# Varying an antibody against a DUF4347 domain

The binder covered a largely polar surface of a DUF4347 domain-containing protein from Pseudomonadota, made up of short helical stretches, their adjoining loops and an exposed strand. All structures and binding outcomes here were predicted from modelled complexes, and none was measured.

Target sequence: MGTRHIFFVDSRVADYQSLLNSMPADSEWFLLDAHRDGIDQMQATLANYSALDSIQILSHGSPATLYLGTTVLTNINLATYSSQLGSIGSSLTSSGDFLLYGCDVGQGEQGVQFITTLAQLRVYVVSCGTGGGFDVLSER

Starting antibody Fv: VH: QVQLQQPGAELVKPGASVKLSCKASGYTFNRHRMNWVKQRPGQGLEWIGNVNPYNGNTNYNEKFKNKATLTVDTSSSTAYMQLSSLTSDDSAFYYCVRQDGAELAYWGQGTLVTVSA VL: EIVMTQAAPSVPVTPGESVSISCRSSKSLLYSNGNTYLNWFLQRPGQSPQLLIYRASDRFSGVPDRFSGSGSETAFTLRTSRVEAEDVGVYYCMQDLEVPRTFGSGTKLELK

Backbone model:
């Protein structure tokens, strides 16, 4: 079996090593350089990958906001990235999961709108409250 | 089972172009990048590039960017490589290779291109 | 681009013996995620290449466990124990750390 899961980690995420220690077999991870556009970095890496079961992205969030390298993804600029997000998703199988992890992202009406808009692009936000953890490696 | 069907041979004249086909079956065509690899006797293997059938995006080896054009036809599950301005250096086997993750996992049987006056 | 070197053009072997095939890269294939992006292929006579090993040491699906890969950074070894007749062919290393993917020149495994 070849590589099935790709994890991208914004280099500013604390404790990411403990999360990566429980990755499935056939997983690879890549750090996003904080000084470069995170979506560009992911797209460049995924140009070498196909038919993945998941792409999982560990980032910081705030209400209606995700931080990926120099990218600050919000309701205002999401349309600008929709083509790149679709290209990233094309590296998945038809049943593969594109997951973004960031706490507090779904807070408020704008947070719900932000998550809903991403879901229409088949990008699913996994959000947690302050201090909450999530098991990014519990997929499938 | 994954199968990649390539014609066995193509005989072409110098200066012409040829379009090599790779018909895929046994999997979801638009979810796997298709790669192309050249093999000349005595020179081993050279990676030419790949195409993402989902959106048509390509990655080329710089060495081949002015020689090869990679395309797909998703309705027929077929990948194509056009080779232009053929010379004797282009005489080789050409493989299509389905990518799995990053891995060059499933290879066609290859097409022998012979460039002869 | 990264140059892959297989210094031995051929290796003779007696059936049932173990054999090692070497490959070197012009640049470290170890990435900061701990993975080493080195692949091994076998091309049997009259056939297309077949993937054996990826990420230096991971066997591809269906590859017998007598094949193993090892090495670090710039120096790599493919080992096969108890060589069988079906193991005859040319073995290629390939790197996929950087575009373009590049192959070694090949090492032919020959039985007596």
């Amino acid at each position: 079996m070849g590589t099935r899961h790709i994890f991208f980690v914004d280099s500013r995420v604390a404790d990411y090593q403990s999360l990566l220690n429980s990755m499935p077999a056939d997983s690879e991870w890549f750090l996003l350089d904080a000084h470069r556009d995170g979506i560009d970095q992911m797209q460049a890496t995924l140009a070498n990958y196909s038919a993945l079961d998941s792409i999982q992205i560990l980032s910081h969030g705030s209400p209606a906001t995700l931080y990926l390298g120099t990218t600050v993804l919000t309701n205002i600029n999401l349309a600008t990235y929709s083509s790149q997000l679709g290209s990233i998703g094309s590296s998945l199988t038809s049943s593969g999961d594109f997951l973004l992890y960031g706490c507090d992202v779904g807070q408020g009406e704008q947070g719900v709108q932000f998550i809903t808009t991403l879901a229409q692009l088949r990008v699913y936000v996994v959000s947690c409250g302050t201090g909450g953890g999530f098991d990014v490696l519990s997929e499938r | 089972q994954v199968q990649l069907q390539q014609p066995g041979a193509e005989l072409v004249k110098p200066g012409a172009s040829v379009k090599l086909s790779c018909k895929a079956s046994g999997y979801t065509f638009n979810r796997h990048r298709m790669n192309w690899v050249k093999q000349r006797p005595g020179q081993g293997l050279e990676w030419i590039g790949n195409v993402n059938p989902y959106n048509g995006n390509t990655n080329y080896n710089e060495k081949f960017k002015n020689k090869a054009t990679l395309t797909v036809d998703t309705s027929s599950s077929t990948a194509y490589m056009q080779l232009s301005s053929l010379t004797s250096d282009d005489s080789a086997f050409y493989y299509c290779v389905r990518q799995d993750g990053a891995e060059l996992a499933y290879w066609g049987q290859g097409t022998l291109v012979t460039v002869s006056a | 681009e990264i140059v892959m070197t297989q210094a031995a053009p051929s290796v003779p072997v007696t059936p049932g013996e173990s054999v090692s095939i070497s490959c070197r890269s012009s640049k470290s294939l170890l990435y900061s995620n701990g993975n080493t992006y080195l692949n091994w292929f076998l091309q049997r006579p009259g056939q297309s290449p077949q993937l054996l090993i990826y990420r230096a040491s991971d066997r591809f699906s269906g590859v017998p466990d007598r094949f193993s890969g090892s090495g670090s950074e710039t120096a790599f070894t493919l080992r096969t124990s108890r060589v069988e007749a079906e193991d005859v062919g040319v073995y290629y290393c390939m790197q996929d750390l950087e575009v373009p993917r590049t192959f070694g020149s090949g090492t032919k495994l020959e039985l007596k």

The prefixes H: and L: mark the binder's heavy and light chains, each numbered sequentially, and unprefixed residues belong to the target. At the outset, the heavy chain lay across Ala47 to Ala51 and reached Ser90 to Thr93, while the light chain met the strand from Glu28 to Phe30. Each variant was built on, and compared with, the best design so far, called the current lead.

## 1. Tryptophan in place of H:Gly101

This glycine in CDR-H3 made a backbone-to-backbone hydrogen bond with Ser50. After the replacement, the binder showed a large loss in predicted affinity relative to the current lead. No reliable pose emerged, so the contacts offered no explanation, and the result applied only to tryptophan in this sequence context.

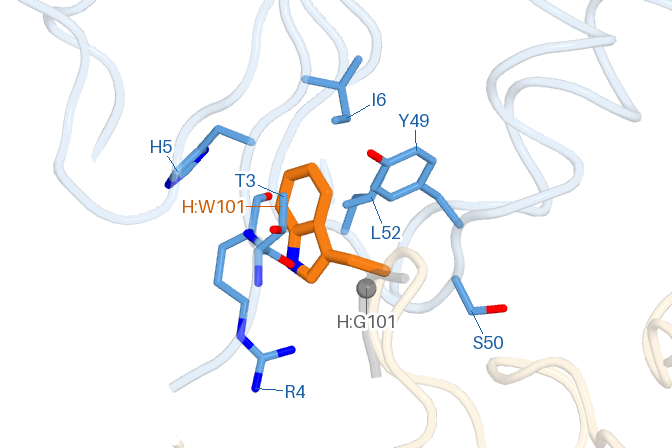
Tryptophan in place of H:Gly101, overlaid on the earlier pose near Thr3, Arg4 and Ser50, with the old side chain gray, the new one orange and target residues blue. Here and below, any dashes link polar atoms that lie close in one sampled model; only those that persist from model to model count as bonds in the text.

## 2. Tyrosine in place of H:Ala102

The next residue in CDR-H3 rested its methyl group against Tyr49. The tyrosine variant was predicted to bind far worse, and it could not be placed on the target with confidence. A large aromatic ring may have been hard to accommodate where a methyl group had sufficed.

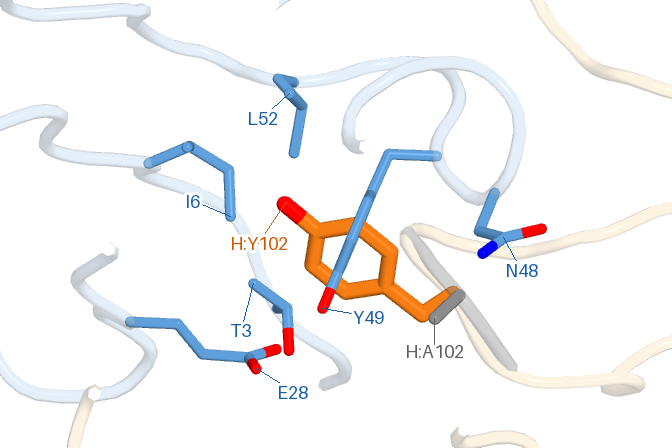
Tyrosine in place of H:Ala102, overlaid on the earlier pose near Asn48 and Tyr49.

## 3. Lysine in place of H:Arg31, tyrosine in place of L:Asn35

H:Arg31 in CDR-H1 hydrogen-bonded to the backbones of Ala51 and Leu92 and lay against Thr93, close to the like charge of Arg122. L:Asn35 in CDR-L1 hydrogen-bonded to Glu28.

Following these replacements, predicted binding was sharply reduced, and the pose became uncertain. Lysine kept the positive charge, while tyrosine put a bulky ring where a small amide had met Glu28. The effects could not be separated.

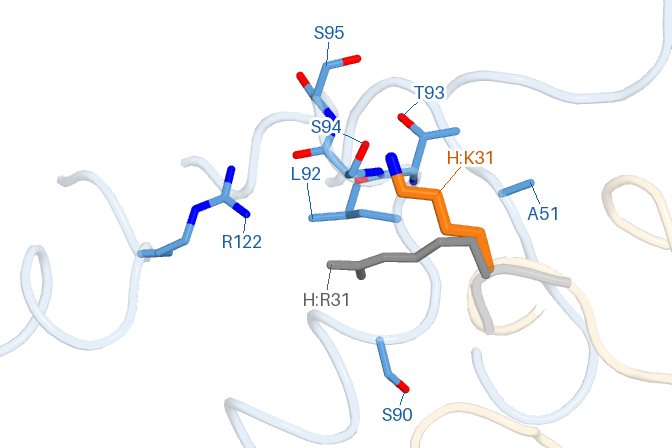
Lysine in place of H:Arg31, overlaid on the earlier pose near Leu92, Thr93 and Arg122.

## 4. Serine in place of H:Ala102, phenylalanine in place of L:Tyr31

The alanine touched Tyr49, and the CDR-L1 tyrosine lay against Phe30. By the model's reckoning, this variant was a much weaker binder than the current lead. It had no dependable pose to show why adding one hydroxyl group and removing another mattered so much.

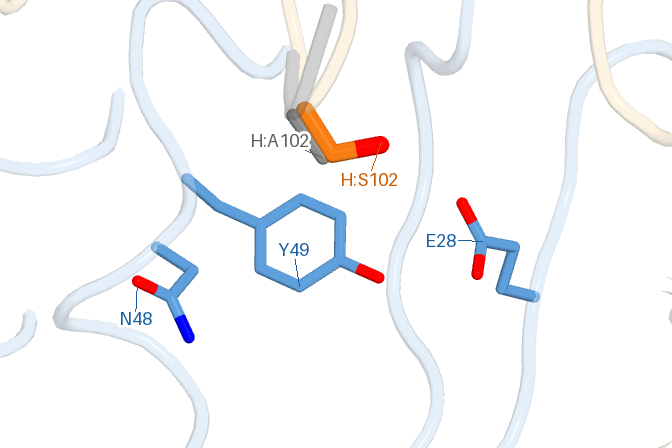
Serine in place of H:Ala102, with Glu28, Asn48 and Tyr49.

## 5. Histidine in place of H:Arg31, lysine in place of L:Tyr31

The arginine contacted Ala51, Leu92 and Thr93, and the tyrosine contacted Phe30. The replacements were expected to leave the binder about as able to bind as before.

Histidine kept the Ala51 and Thr93 contacts, exchanged the Leu92 bond for hydrogen bonds to Ser94, and removed the like-charge pairing with Arg122. Lysine still lay against Phe30, presumably through its methylene groups. Elsewhere, H:Glu103 lost its bond to Thr3. Gains and losses may have cancelled, and the starting design remained the current lead.

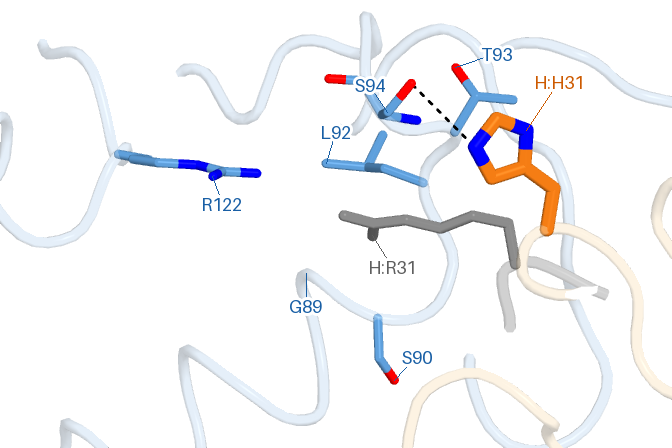
Histidine in place of H:Arg31, with Thr93, Ser94 and Arg122.

## 6. Aspartate in place of H:Arg31, tyrosine in place of L:Asp96

H:Arg31 again began beside Thr93 and near Arg122, whereas L:Asp96 in CDR-L3 had no persistent target contact. After these replacements, the binder showed a gain in predicted affinity, and both were carried forward.

H:Asp31 retained the Ala51 and Thr93 contacts and hydrogen-bonded to the Ser94 backbone, while its own backbone bonded to Ser50. L:Tyr96 bonded to Asn48, also through its backbone. A carboxylate plausibly suited this loop because it could accept a backbone hydrogen bond without repelling Arg122, although neither replacement was tested alone.

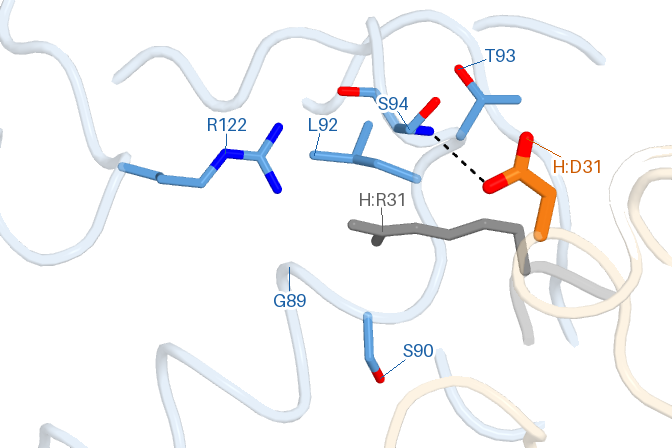
Aspartate in place of H:Arg31, with Thr93, Ser94 and Arg122.

## 7. Aspartate in place of H:Asn57, proline in place of H:Ala102

H:Asn57 in CDR-H2 only grazed Ser87, and H:Ala102 rested on Tyr49. This variant was predicted to bind worse than the current lead.

Aspartate formed a hydrogen bond to Ser87, and proline still touched Tyr49. However, H:Gly101 lost its backbone bond to Ser50, and H:Gln99 no longer lay against that serine. Proline restricts backbone geometry and may have pulled CDR-H3 out of register, at a cost the new bond could not repay.

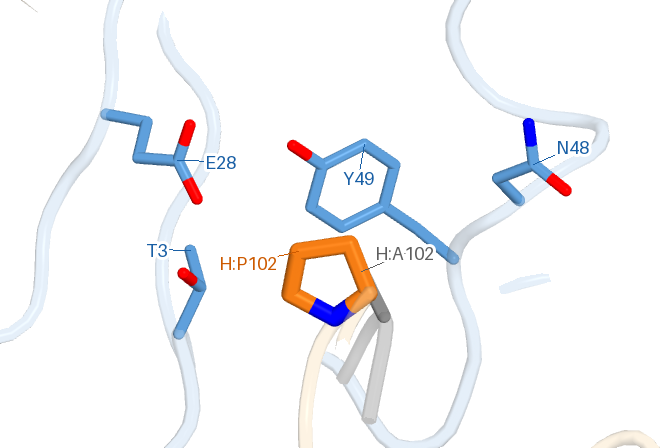
Proline in place of H:Ala102, with Asn48 and Tyr49.

## 8. Asparagine in place of H:Tyr54

This CDR-H2 tyrosine lay against Ser90. Following the replacement, predicted binding was enhanced, and the variant became the current lead.

Asparagine preserved the Ser90 contact. Elsewhere, L:Phe60 gained contact with Met1, and H:Arg33 lost a hydrogen bond to Ser91. A compact amide may have matched the small, polar serine better than a ring did, though the contacts alone did not explain the gain.

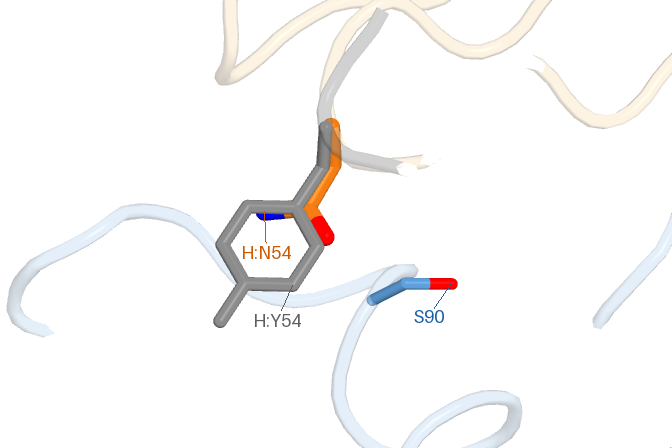
Asparagine in place of H:Tyr54, with Ser90.

## 9. Aspartate in place of L:Asn33

This CDR-L1 asparagine lay against Trp29 and hydrogen-bonded to its backbone. By the model's reckoning, the aspartate variant was a far weaker binder, and its pose was unresolved. Aspartate has nearly the same shape, but its side chain cannot donate a hydrogen bond and would bring negative charge near Glu28. Either difference could have been responsible.

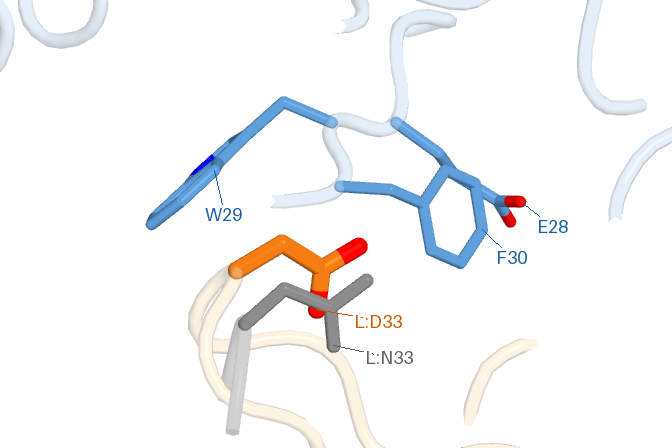
Aspartate in place of L:Asn33, with Glu28, Trp29 and Phe30.

## 10. Lysine in place of H:Gln99, isoleucine in place of L:Tyr31

H:Gln99 in CDR-H3 bonded to the Asn48 backbone and touched Ser50, while L:Tyr31 met Phe30. The pair was expected to leave the binder much less able to bind, and no trustworthy pose resulted. A charge in the middle of the interface could have been costly, as could a branched side chain against Phe30.

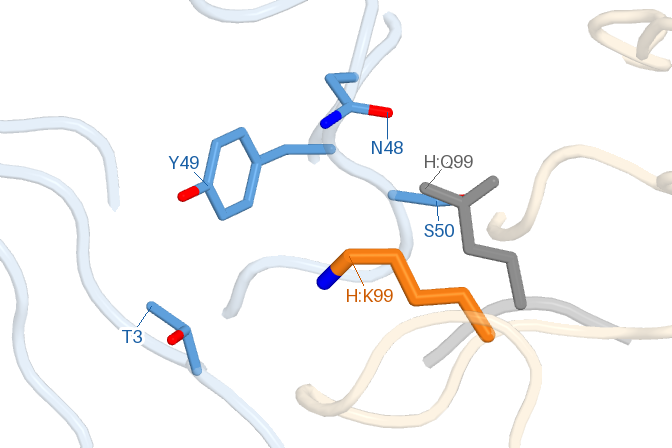
Lysine in place of H:Gln99, overlaid on the earlier pose near Asn48, Tyr49 and Ser50.

## 11. Glutamate in place of H:Asp100

This CDR-H3 aspartate made only glancing contact with Gly2 and Ser50. After the replacement, the binder showed a large loss in predicted affinity.

Glutamate found no lasting partner on the target. H:Asp31 lost its bonds to Ser50 and Ser94, and H:Gln99 slipped off Ser50, although new bonds appeared at Ala47, Ser87 and Ser91. The shorter aspartate may have helped to position the heavy-chain loops despite touching so little itself.

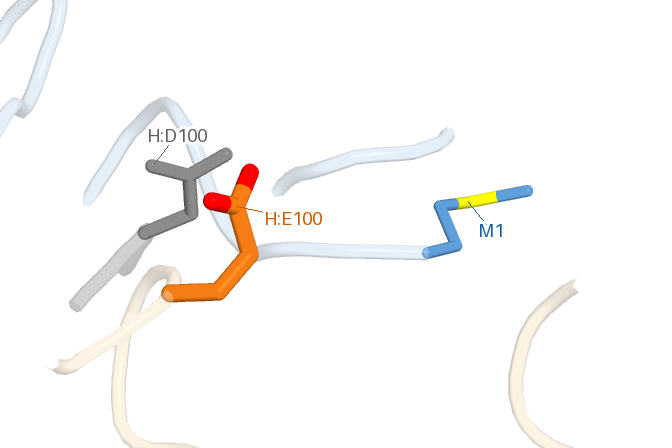
Glutamate in place of H:Asp100, with Met1.

## 12. Tryptophan in place of H:Gly101, glutamine in place of L:Pro100

The glycine bonded to the Ser50 backbone, and the CDR-L3 proline had no regular target contact. This variant was predicted to bind better, and both replacements entered the current lead.

Tryptophan kept the Ser50 bond and spread across Gly2, Thr3 and Arg4. Glutamine made no stable contact, but its neighbor L:Val99 now lay against Ala47 and Asn48. The light chain lost its Met1 contacts, and L:Arg55 came near the like charge of Arg4.

The added packing probably helped, yet the same tryptophan had fared very poorly in variant 1. Removing the proline, or the replacements adopted in between, may have allowed the ring to settle.

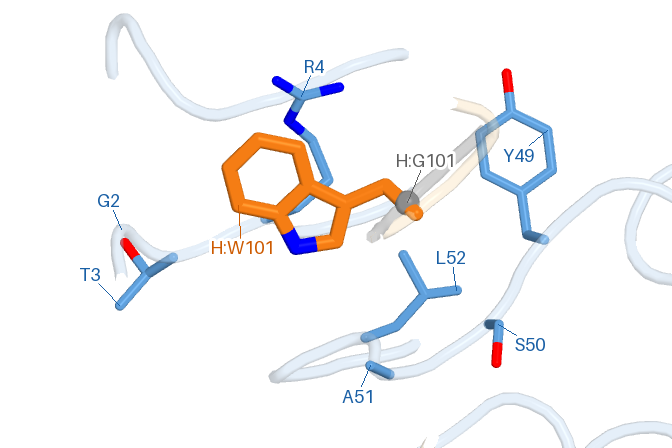
Tryptophan in place of H:Gly101, with Gly2, Thr3, Arg4 and Ser50.

## 13. Asparagine in place of H:Asp31, tryptophan in place of L:Tyr31

The aspartate contacted Ser50, Ala51, Thr93 and Ser94, and the tyrosine rested on Phe30. Following these replacements, predicted binding was greatly reduced, with no well-defined pose. Losing the charge or enlarging the ring might have been to blame, but the pairing left this open.

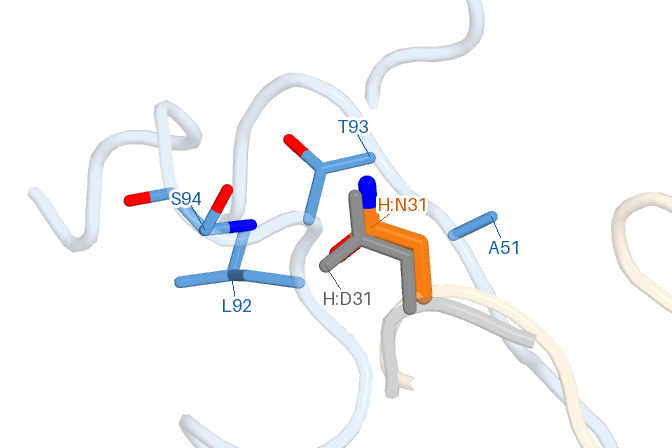
Asparagine in place of H:Asp31, overlaid on the earlier pose near Ala51, Thr93 and Ser94.

## 14. Phenylalanine in place of H:Asn59, threonine in place of L:Glu98

H:Asn59 in CDR-H2 brushed Ala47, and L:Glu98 in CDR-L3 brushed Asn48. By the model's reckoning, this variant was a far weaker binder than the current lead.

The antibody adopted a different pose. Phenylalanine lay against Leu20, Met23, Ser27 and Trp29, while threonine bonded to the Asn21 backbone and touched Ser22. The exposed ring may have favored this more hydrophobic patch at the expense of the established interface.

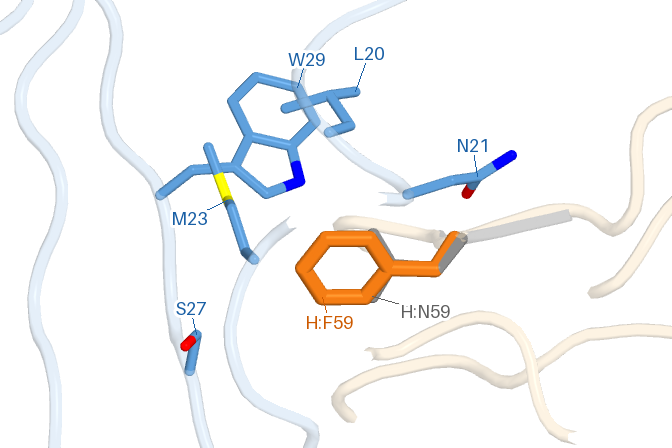
Phenylalanine in place of H:Asn59, with the old binder overlaid on the new pose near Leu20, Met23 and Trp29.

## 15. Serine in place of H:Asn55, tyrosine in place of H:Ala102

H:Asn55 in CDR-H2 hydrogen-bonded to Ser90, and the alanine met Tyr49. These replacements were expected to leave the binder far less able to bind.

Serine scarcely reached Ser90. Tyrosine touched both Asn48 and Tyr49, but L:Val99 left Ala47, and H:Arg33 shifted a bond from the backbone of Leu46 to that of Ala47. Together with variant 2, this suggested crowding by the ring, possibly compounded by the lost Ser90 bond.

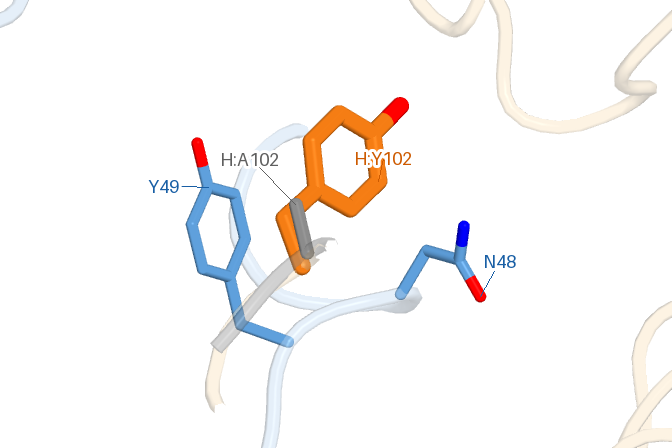
Tyrosine in place of H:Ala102, with Asn48 and Tyr49.

## 16. Tryptophan in place of H:Tyr106, histidine in place of L:Arg55

H:Tyr106 in CDR-H3 had no sustained target contact. L:Arg55 in CDR-L2 formed a salt bridge with Glu28 but also sat near Arg4. After these replacements, predicted affinity was about level with that of the current lead, which was retained.

Tryptophan likewise stayed clear of the target, and histidine simply rested against Glu28. Relief of the repulsion from Arg4 may have offset the lost salt bridge.

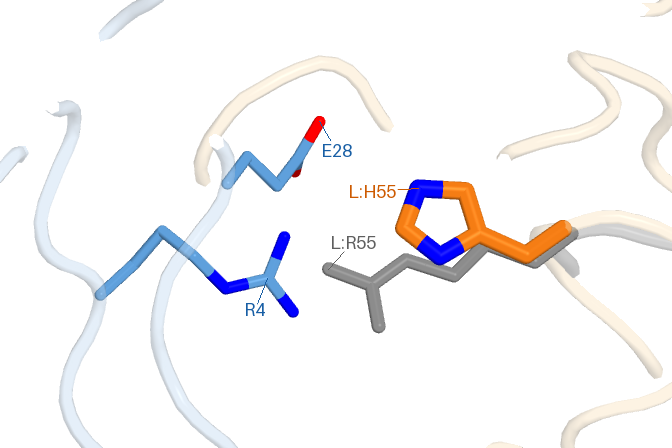
Histidine in place of L:Arg55, with Arg4 and Glu28.

## The resulting design and what the target favored

The best design overall was variant 12, carrying H:Asp31, H:Asn54, H:Trp101, L:Tyr96 and L:Gln100. It was predicted to bind far better than the starting antibody, with a confidently modelled interface.

Final antibody Fv: VH: QVQLQQPGAELVKPGASVKLSCKASGYTFNDHRMNWVKQRPGQGLEWIGNVNPNNGNTNYNEKFKNKATLTVDTSSSTAYMQLSSLTSDDSAFYYCVRQDWAELAYWGQGTLVTVSA VL: EIVMTQAAPSVPVTPGESVSISCRSSKSLLYSNGNTYLNWFLQRPGQSPQLLIYRASDRFSGVPDRFSGSGSETAFTLRTSRVEAEDVGVYYCMQYLEVQRTFGSGTKLELK

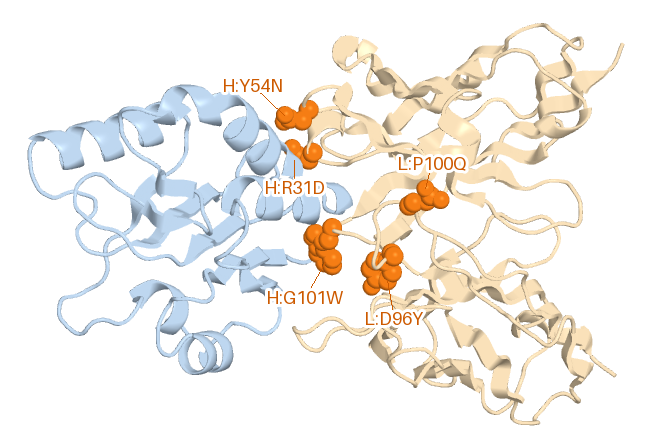
The final complex, with the target pale blue, the binder pale orange and side chains that differ from the start shown as orange spheres.

The predictions favored a hydrogen-bond network centered on the target's Leu46 to Ala51, held by H:Arg33, H:Gln99 and the backbones of H:Asp31, H:Trp101 and L:Tyr96. Around it, they favored small amides facing Ser90 at H:52, H:54 and H:55, and aspartate at H:31 beside Thr93 and Ser94. Tryptophan at H:101 covered Gly2 to Arg4, but was favored only alongside the other retained replacements. On the strand, the preferred design kept L:Asn33 at Trp29, L:Tyr31 on Phe30, and hydrogen-bond donors at L:35 and L:37 for Glu28.

The predictions argued against aspartate at L:33, lengthening H:Asp100, and bulk at H:102, where no variant improved on alanine against Tyr49. Designs that lost bonds to Ser50 or moved to another patch were also disfavored, even when they gained contacts elsewhere.